# Fitting a nanobody to an HPt domain surface

A surface crowded with acidic side chains poses a chemical problem: a binder must cover the scattered nonpolar patches without burying charges that lack a partner. Here that surface is formed by helices and loops of a bacterial HPt domain-containing protein, and the binder is a 115-residue nanobody. All structures and outcomes below come from computational prediction, not from measurement.

Target sequence: MTEAYRQELKSYLFSRFNLSDEQMNRMLPELLATLGRYMTNLEEKLKEGDLEQLGRAGHTMKGALLNLGLSQCAEIAYQIEIKGKSGAVDADFTGMVDSMRRLIDNYLE

Starting nanobody: QVQLVESGGGLVQAGGSLRLSCAASGFTYKIPIMAWYRQAPGKEREWVAAISSKKGDTKYADSVKGRFTISRDNAKNTVYLQMNSLKPEDTAVYYCYVQSYGRYWGQGTQVTVSA

A model of the two together, with the target as the first chain:
Amino acid sequence: MTEAYRQELKSYLFSRFNLSDEQMNRMLPELLATLGRYMTNLEEKLKEGDLEQLGRAGHTMKGALLNLGLSQCAEIAYQIEIKGKSGAVDADFTGMVDSMRRLIDNYLE
Amino acid sequence: QVQLVESGGGLVQAGGSLRLSCAASGFTYKIPIMAWYRQAPGKEREWVAAISSKKGDTKYADSVKGRFTISRDNAKNTVYLQMNSLKPEDTAVYYCYVQSYGRYWGQGTQVTVSA
Repeated sequence: MTEAYRQELKSYLFSRFNLSDEQMNRMLPELLATLGRYMTNLEEKLKEGDLEQLGRAGHTMKGALLNLGLSQCAEIAYQIEIKGKSGAVDADFTGMVDSMRRLIDNYLE
Repeated sequence: QVQLVESGGGLVQAGGSLRLSCAASGFTYKIPIMAWYRQAPGKEREWVAAISSKKGDTKYADSVKGRFTISRDNAKNTVYLQMNSLKPEDTAVYYCYVQSYGRYWGQGTQVTVSA
């Protein structure tokens, strides 16, 4: 993760939760590890082929992304949620999950 | 090796019927979505119908609603397209499409509907 991405997250966490720099340095690795687990789970649900469960994984991912201020990524997670839960067979779930992985990897590396 | 093998295409008179099949093999992961697309000469490939692994989750393009029926046999990983009341504008190469932790296309089968 570049320093620019790190400062983006820290600035949001300060403005949203009023966290000190020490608190952010302790919490940010845990929040990112949680995000990484949720991303892996999203990919696992795609592999399992259960669209409803994929949609529920999208919901969980959306919550974690909003807590980090990643609203554009959260919009993709929201689309996975609503289309998965409704069984939207014409949706490109593979493309949406791949796009999410590419964006999230900017913060997890 | 992932394979999608379409069959059932051919030449038919307007008002006739055809049934397409696509057998999917070599997939490591489950296949949540199977679909049919078509491409007429000089046109872009367009979506026709899709079906989930869960029975009853289907969707159709407006141009084929009421005439085409998509179905699948999950045990055989095979998708079917029953095409009834065929029209000359249904003439196209029909492609099998699979989403399974990736996007996969068949090589296509020609359907020709004569007036």

Numbering is sequential along each chain and follows no antibody scheme. In the nanobody's first binding loop, CDR1, Y29 and K30 lie against target K47 and E48, while P32 and I33 cover target G49, L51, V89 and F93. Binder A50 in CDR2 meets target V89, and binder W47 and K59 meet target D90. In CDR3, Q99 hydrogen-bonds to the target backbone, Y101 rests on a helix, and R103 pairs with target D92.

Each variant is made from the running best and compared with it.

## The nonpolar patch and the neighboring helix

What does I to L at position 33 do? It is computed to be strongly unfavorable. Binder I33 sits against target L51, V89 and F93, and with leucine the nanobody has no reliably predicted placement. Since the side chains are isomers, shape probably matters here beyond nonpolar character.

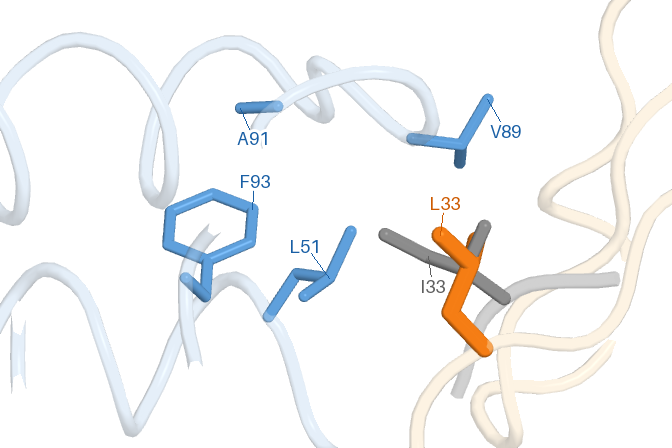
I to L at position 33, with the old side chain gray, the new one orange, and target L51, V89, A91 and F93 blue. In every panel, a dashed line is a polar contact in that particular model; a bond that most other predictions lack is treated as absent in the text.

How does Y to F at position 101 fare? The edit is computed to be favorable, and this variant becomes the running best. The CDR3 ring keeps its contacts with target L46 and K47 and adds E43, while binder Q99 gains a hydrogen bond to target T94. Removing the hydroxyl may let the ring settle more closely against the helix.

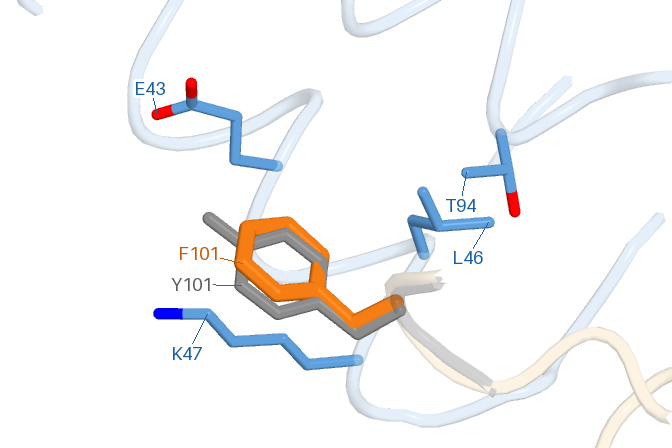
Y to F at position 101, beside target E43, L46, K47 and T94.

With F101 in place, what comes of I to L at position 33? Again the computed effect is strongly unfavorable. Isoleucine's packing against target L51, V89 and F93 gives way to an uncertain complex, so the CDR3 edit does not compensate.

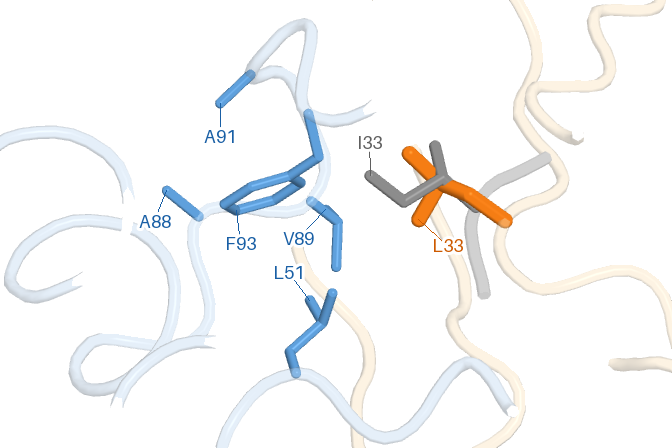
I to L at position 33, with target L51, A88, V89, A91 and F93.

## CDR2 and the edges of the site

What follows from I to W at position 51? This CDR2 edit is computed to be highly unfavorable. Binder I51 only grazes target V89, and the variant cannot be placed with confidence. This position usually points into a nanobody's core, so a bulky ring could disturb the loop's support.

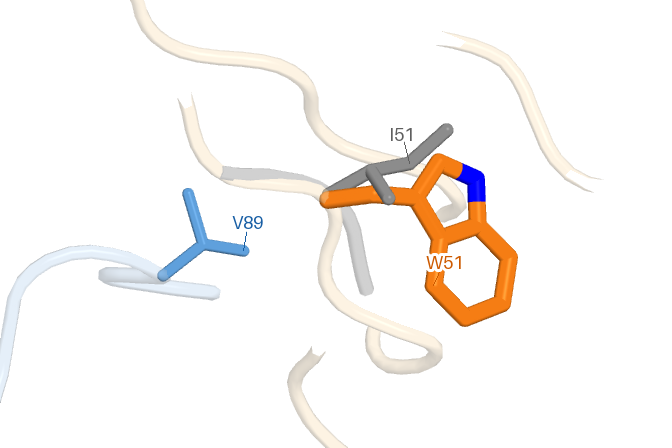
I to W at position 51 near target V89, with the variant laid onto the earlier design's pose.

And I to Y at position 51? It too is computed to be unfavorable by a wide margin. No dependable arrangement replaces the light contact with target V89, which suggests that the position has little room for aromatic rings.

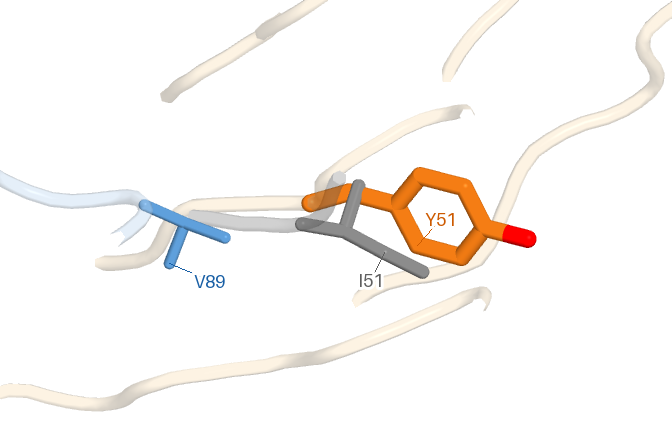
Binder position 51, changed from I to Y, near target V89.

What is the effect of S to T at position 52? It is computed to be very unfavorable. Binder S52 brushes target L51 and V89, whereas the threonine variant has no trustworthy pose. The added methyl group might crowd the loop, but such faint contacts do not explain so large an effect.

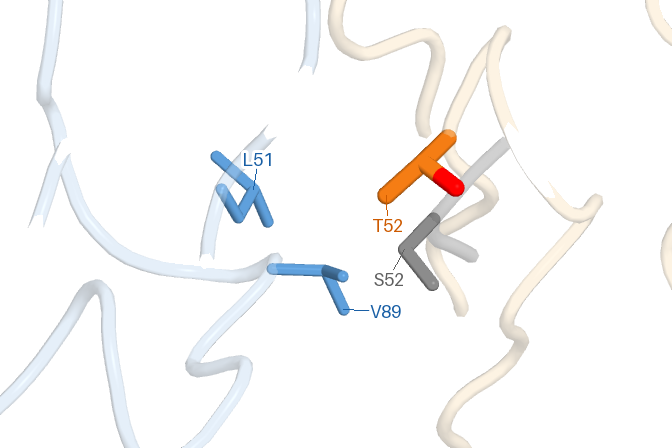
S to T at position 52, with target L51 and V89.

How does CDR1 respond to Y to I at position 29? The computed outcome is strongly unfavorable. Tyrosine lies against target K47, and with isoleucine the docking becomes uncertain. A flat ring may cover the long lysine side chain in a way that a short, branched residue cannot.

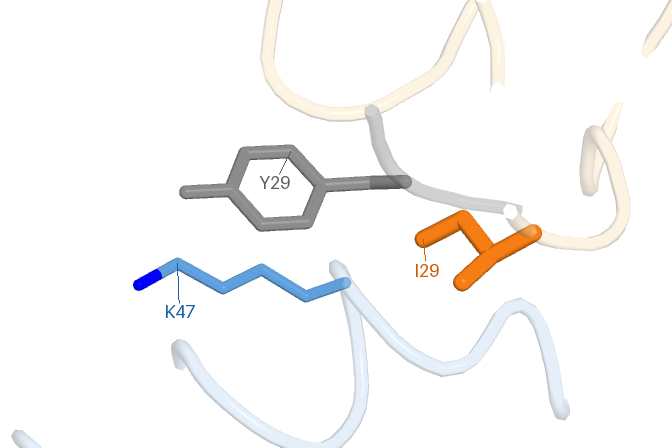
Y to I at position 29 beside target K47, with the variant superimposed on the earlier design's pose.

What happens with D to A at position 57? This variant is computed to be sharply unfavorable. Binder D57 makes only glancing contact with target G87 and V89, yet alanine leaves the complex unresolved. The carboxylate may help organize CDR2, though the target contacts offer no explanation.

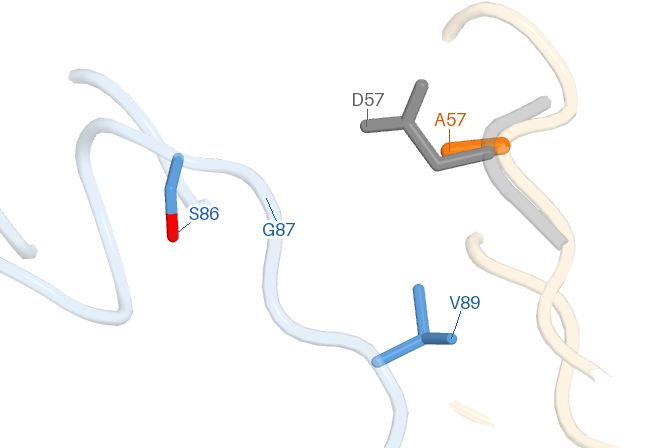
D to A at position 57, near target S86, G87 and V89.

## Around the target's aspartates

Where does K to W at position 59 lead? The edit is computed to be strongly unfavorable. Binder K59 lies along target D90 and forms a salt bridge with it, while the tryptophan variant finds no convincing placement. Lost charge, added bulk or both could be responsible.

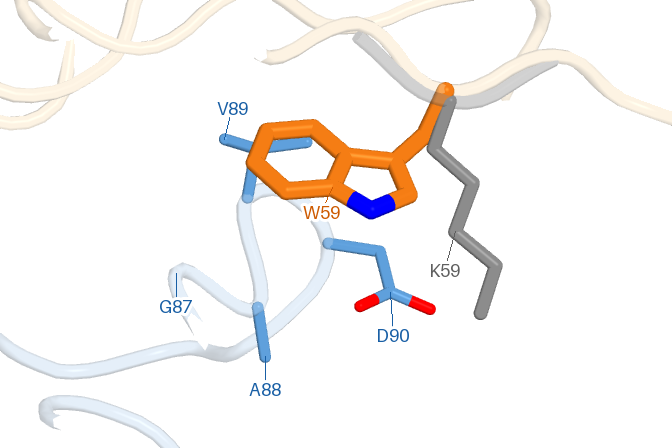
K to W at position 59, overlaid on the earlier design's pose, with target G87, A88, V89 and D90.

What about K to Q at position 54 together with R to K at position 103? The pair is computed to be favorable, and both edits enter the running best. In CDR2, K54 has a salt bridge to target D50, which Q54 trades for light contact with target E48, G49, D50 and L51. In CDR3, K103 retains arginine's salt bridge to target D92 and its contact with T94, and now also packs against D92. Neither edit is tried alone, so the gain cannot be assigned to either.

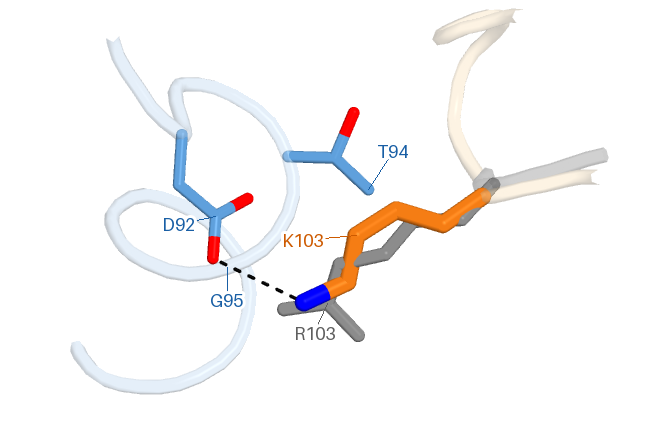
R to K at position 103, with target D92, T94 and G95.

On this background, how does D to A at position 57 turn out? It is computed to be unfavorable, though less severely than before. Alanine skims target G87 and V89 just as aspartate does, so the contacts do not account for the loss. Binder D57 stays.

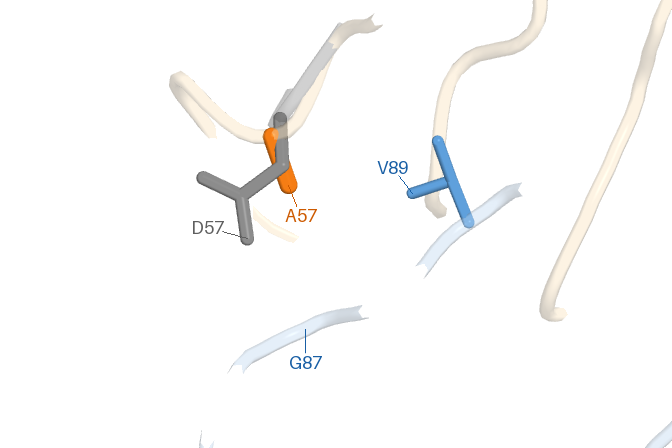
D to A at position 57, alongside target G87 and V89.

## The helix faces and their adjoining loops

What does F to T at position 101 bring? The computed effect is unfavorable. Phenylalanine spans target E43, L46 and K47, but threonine reaches only K47. New hydrogen bonds, from binder S53 to the backbone of target G49 and from the backbone of binder S100 to target T94, apparently fail to repay the lost coverage.

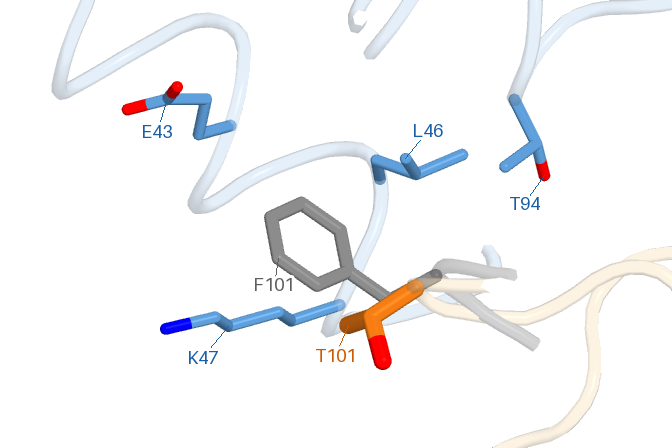
F to T at position 101, with target E43, L46, K47 and T94.

How is S to D at position 53 received? It is computed to be about neutral, and the running best keeps serine. Either side chain only grazes target G49. This CDR2 position is probably exposed enough for water to accommodate the charge.

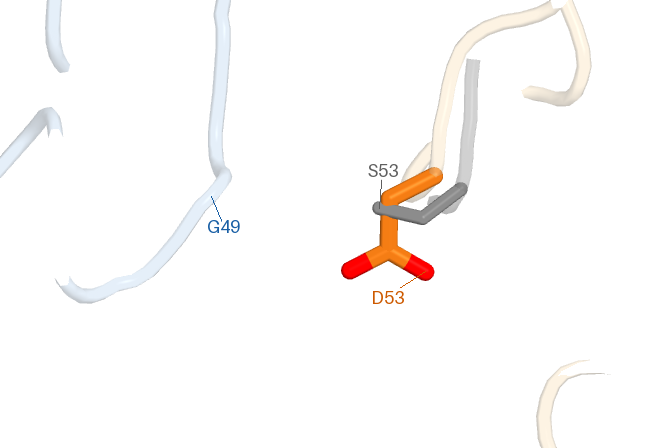
S to D at position 53, next to target G49.

What results from G to Y at position 102? This edit is computed to be favorable and is carried forward. Tyrosine, like glycine, hardly meets target T94, but the backbone of binder S100 gains a hydrogen bond to that residue. Replacing a flexible glycine may steady CDR3. The same bond appears in the unfavorable T101 variant, so it does not guarantee a gain.

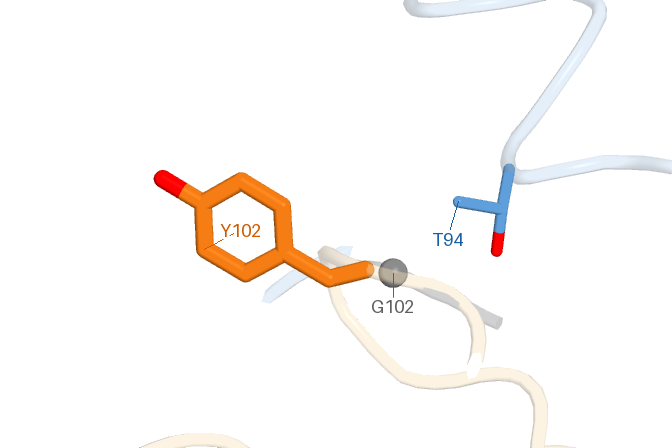
G to Y at position 102, near target T94.

## The target loop and the nonpolar patch

How does K to H at position 59 compare? It is computed to be heavily unfavorable. Lysine's packing and salt bridge with target D90 disappear, leaving histidine in faint contact with target V89 and D90. Histidine is shorter and mostly uncharged at neutral pH. Together with the tryptophan variant, this points to a need for both reach and positive charge.

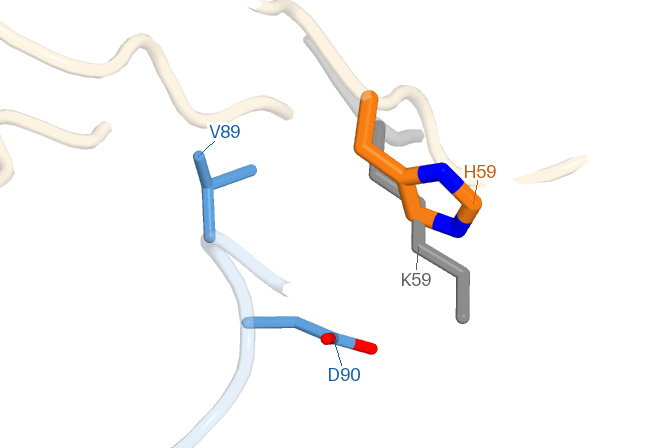
K to H at position 59, with target V89 and D90.

With Q54, Y102 and K103 now present, what does I to L at position 33 do? Once more it is computed to be strongly unfavorable. Isoleucine contacts target L51, V89 and F93, and leucine yields no credible pose. The same result on different backgrounds suggests that branching close to the backbone suits this spot.

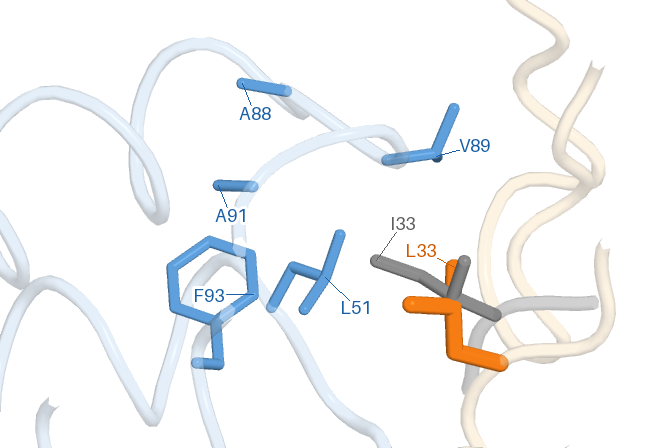
Binder position 33, changed from I to L, among target L51, A88, V89, A91 and F93.

And P to L at position 32? The variant is computed to be favorable and becomes the running best. Proline covers target G49 and L51, and leucine extends that coverage to D50 and F93, while binder I33 gives up its packing against target L51. The longer nonpolar side chain seems to fill space that proline cannot reach, although freeing the CDR1 backbone may also contribute.

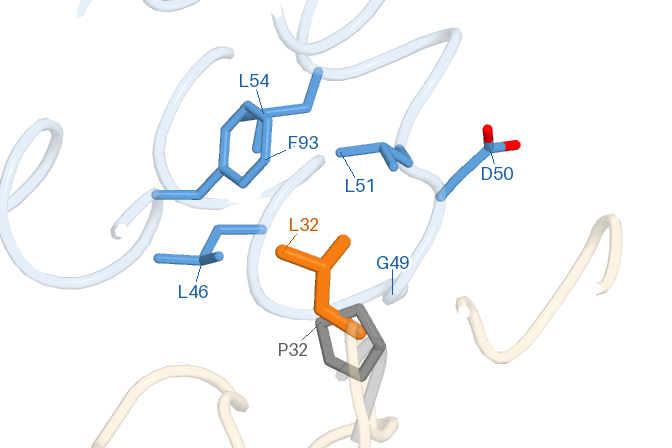
P to L at position 32, with target L46, G49, D50, L51, L54 and F93.

## CDR3 against the helices

What is the outcome of F to W at position 101? The computed result is essentially unchanged, so phenylalanine remains. Both rings lie against target E43, L46 and K47, and the variant also shows binder K103 packing against target D92. The larger ring engages no new target residue, which may be why it adds nothing.

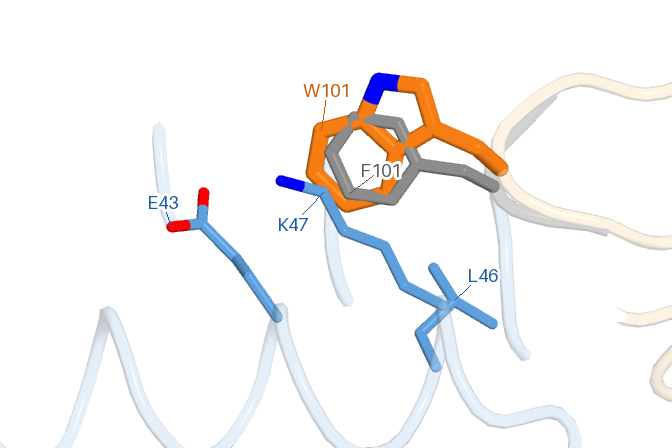
F to W at position 101, beside target E43, L46 and K47.

What comes of S to R at position 100 combined with Y to E at position 102? Together they are computed to be strongly unfavorable. Binder R100 keeps the backbone hydrogen bond to target T94, and E102 brushes T94 as tyrosine does. Elsewhere, binder Q99 gains packing against T94 and binder L32 loses it against target D50. These small shifts do not explain the size of the loss. A glutamate near an acidic surface could be costly, but its effect cannot be separated from the arginine's.

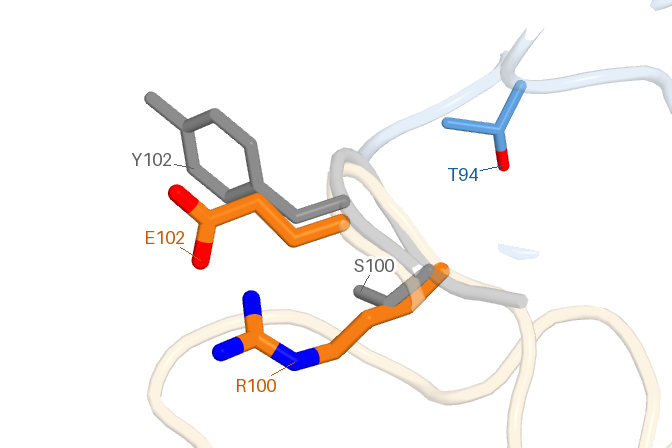
S to R at position 100 and Y to E at position 102, with target T94.

## The whole interface

The best design overall carries P to L at position 32, K to Q at position 54, Y to F at position 101, G to Y at position 102 and R to K at position 103. It is computed to be far more favorable than the start, and its interface is predicted with confidence.

Final nanobody: QVQLVESGGGLVQAGGSLRLSCAASGFTYKILIMAWYRQAPGKEREWVAAISSQKGDTKYADSVKGRFTISRDNAKNTVYLQMNSLKPEDTAVYYCYVQSFYKYWGQGTQVTVSA

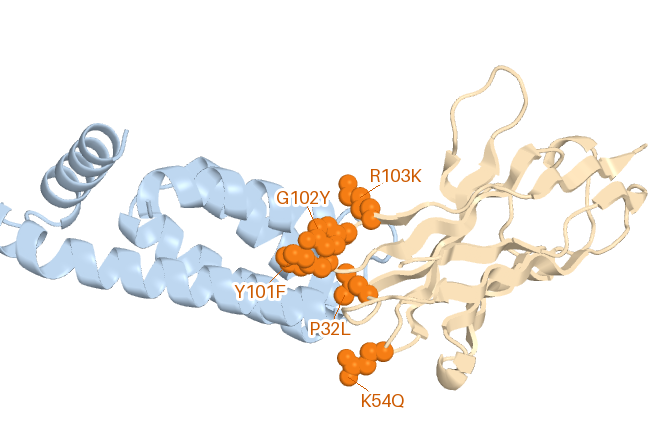
The whole final complex, with the target pale blue, the binder pale orange, and side chains that differ from the start as orange spheres.

For this target, the predictions favor a closely fitted nonpolar center, with binder L32 over target L51 and F93, and binder I33 over target V89 and F93. Along the helix they favor aromatic rings: binder Y29 against target K47, and binder F101 across target E43, L46 and K47, where tryptophan does about as well.

Around that center, the modelled interface pairs long, positive side chains with the target's acids: binder K59 with D90, K103 with D92, and K55 with E52. The evidence is strongest for K59. Binder Q99 hydrogen-bonds to the backbone of target A91, F93 and T94, and the backbone of binder S100 also bonds to T94, with tyrosine preferred over glycine nearby at position 102. Binder K30, W47, A50, K55 and Q99 are never varied, so their importance is inferred from contacts alone.

The predictions disfavor leucine at binder position 33, small branched residues in place of the rings at 29 and 101, loss of the lysine at 59, and R100 combined with E102. They also favor keeping binder I51, S52 and D57, whose light contact with the target does not make them free to change.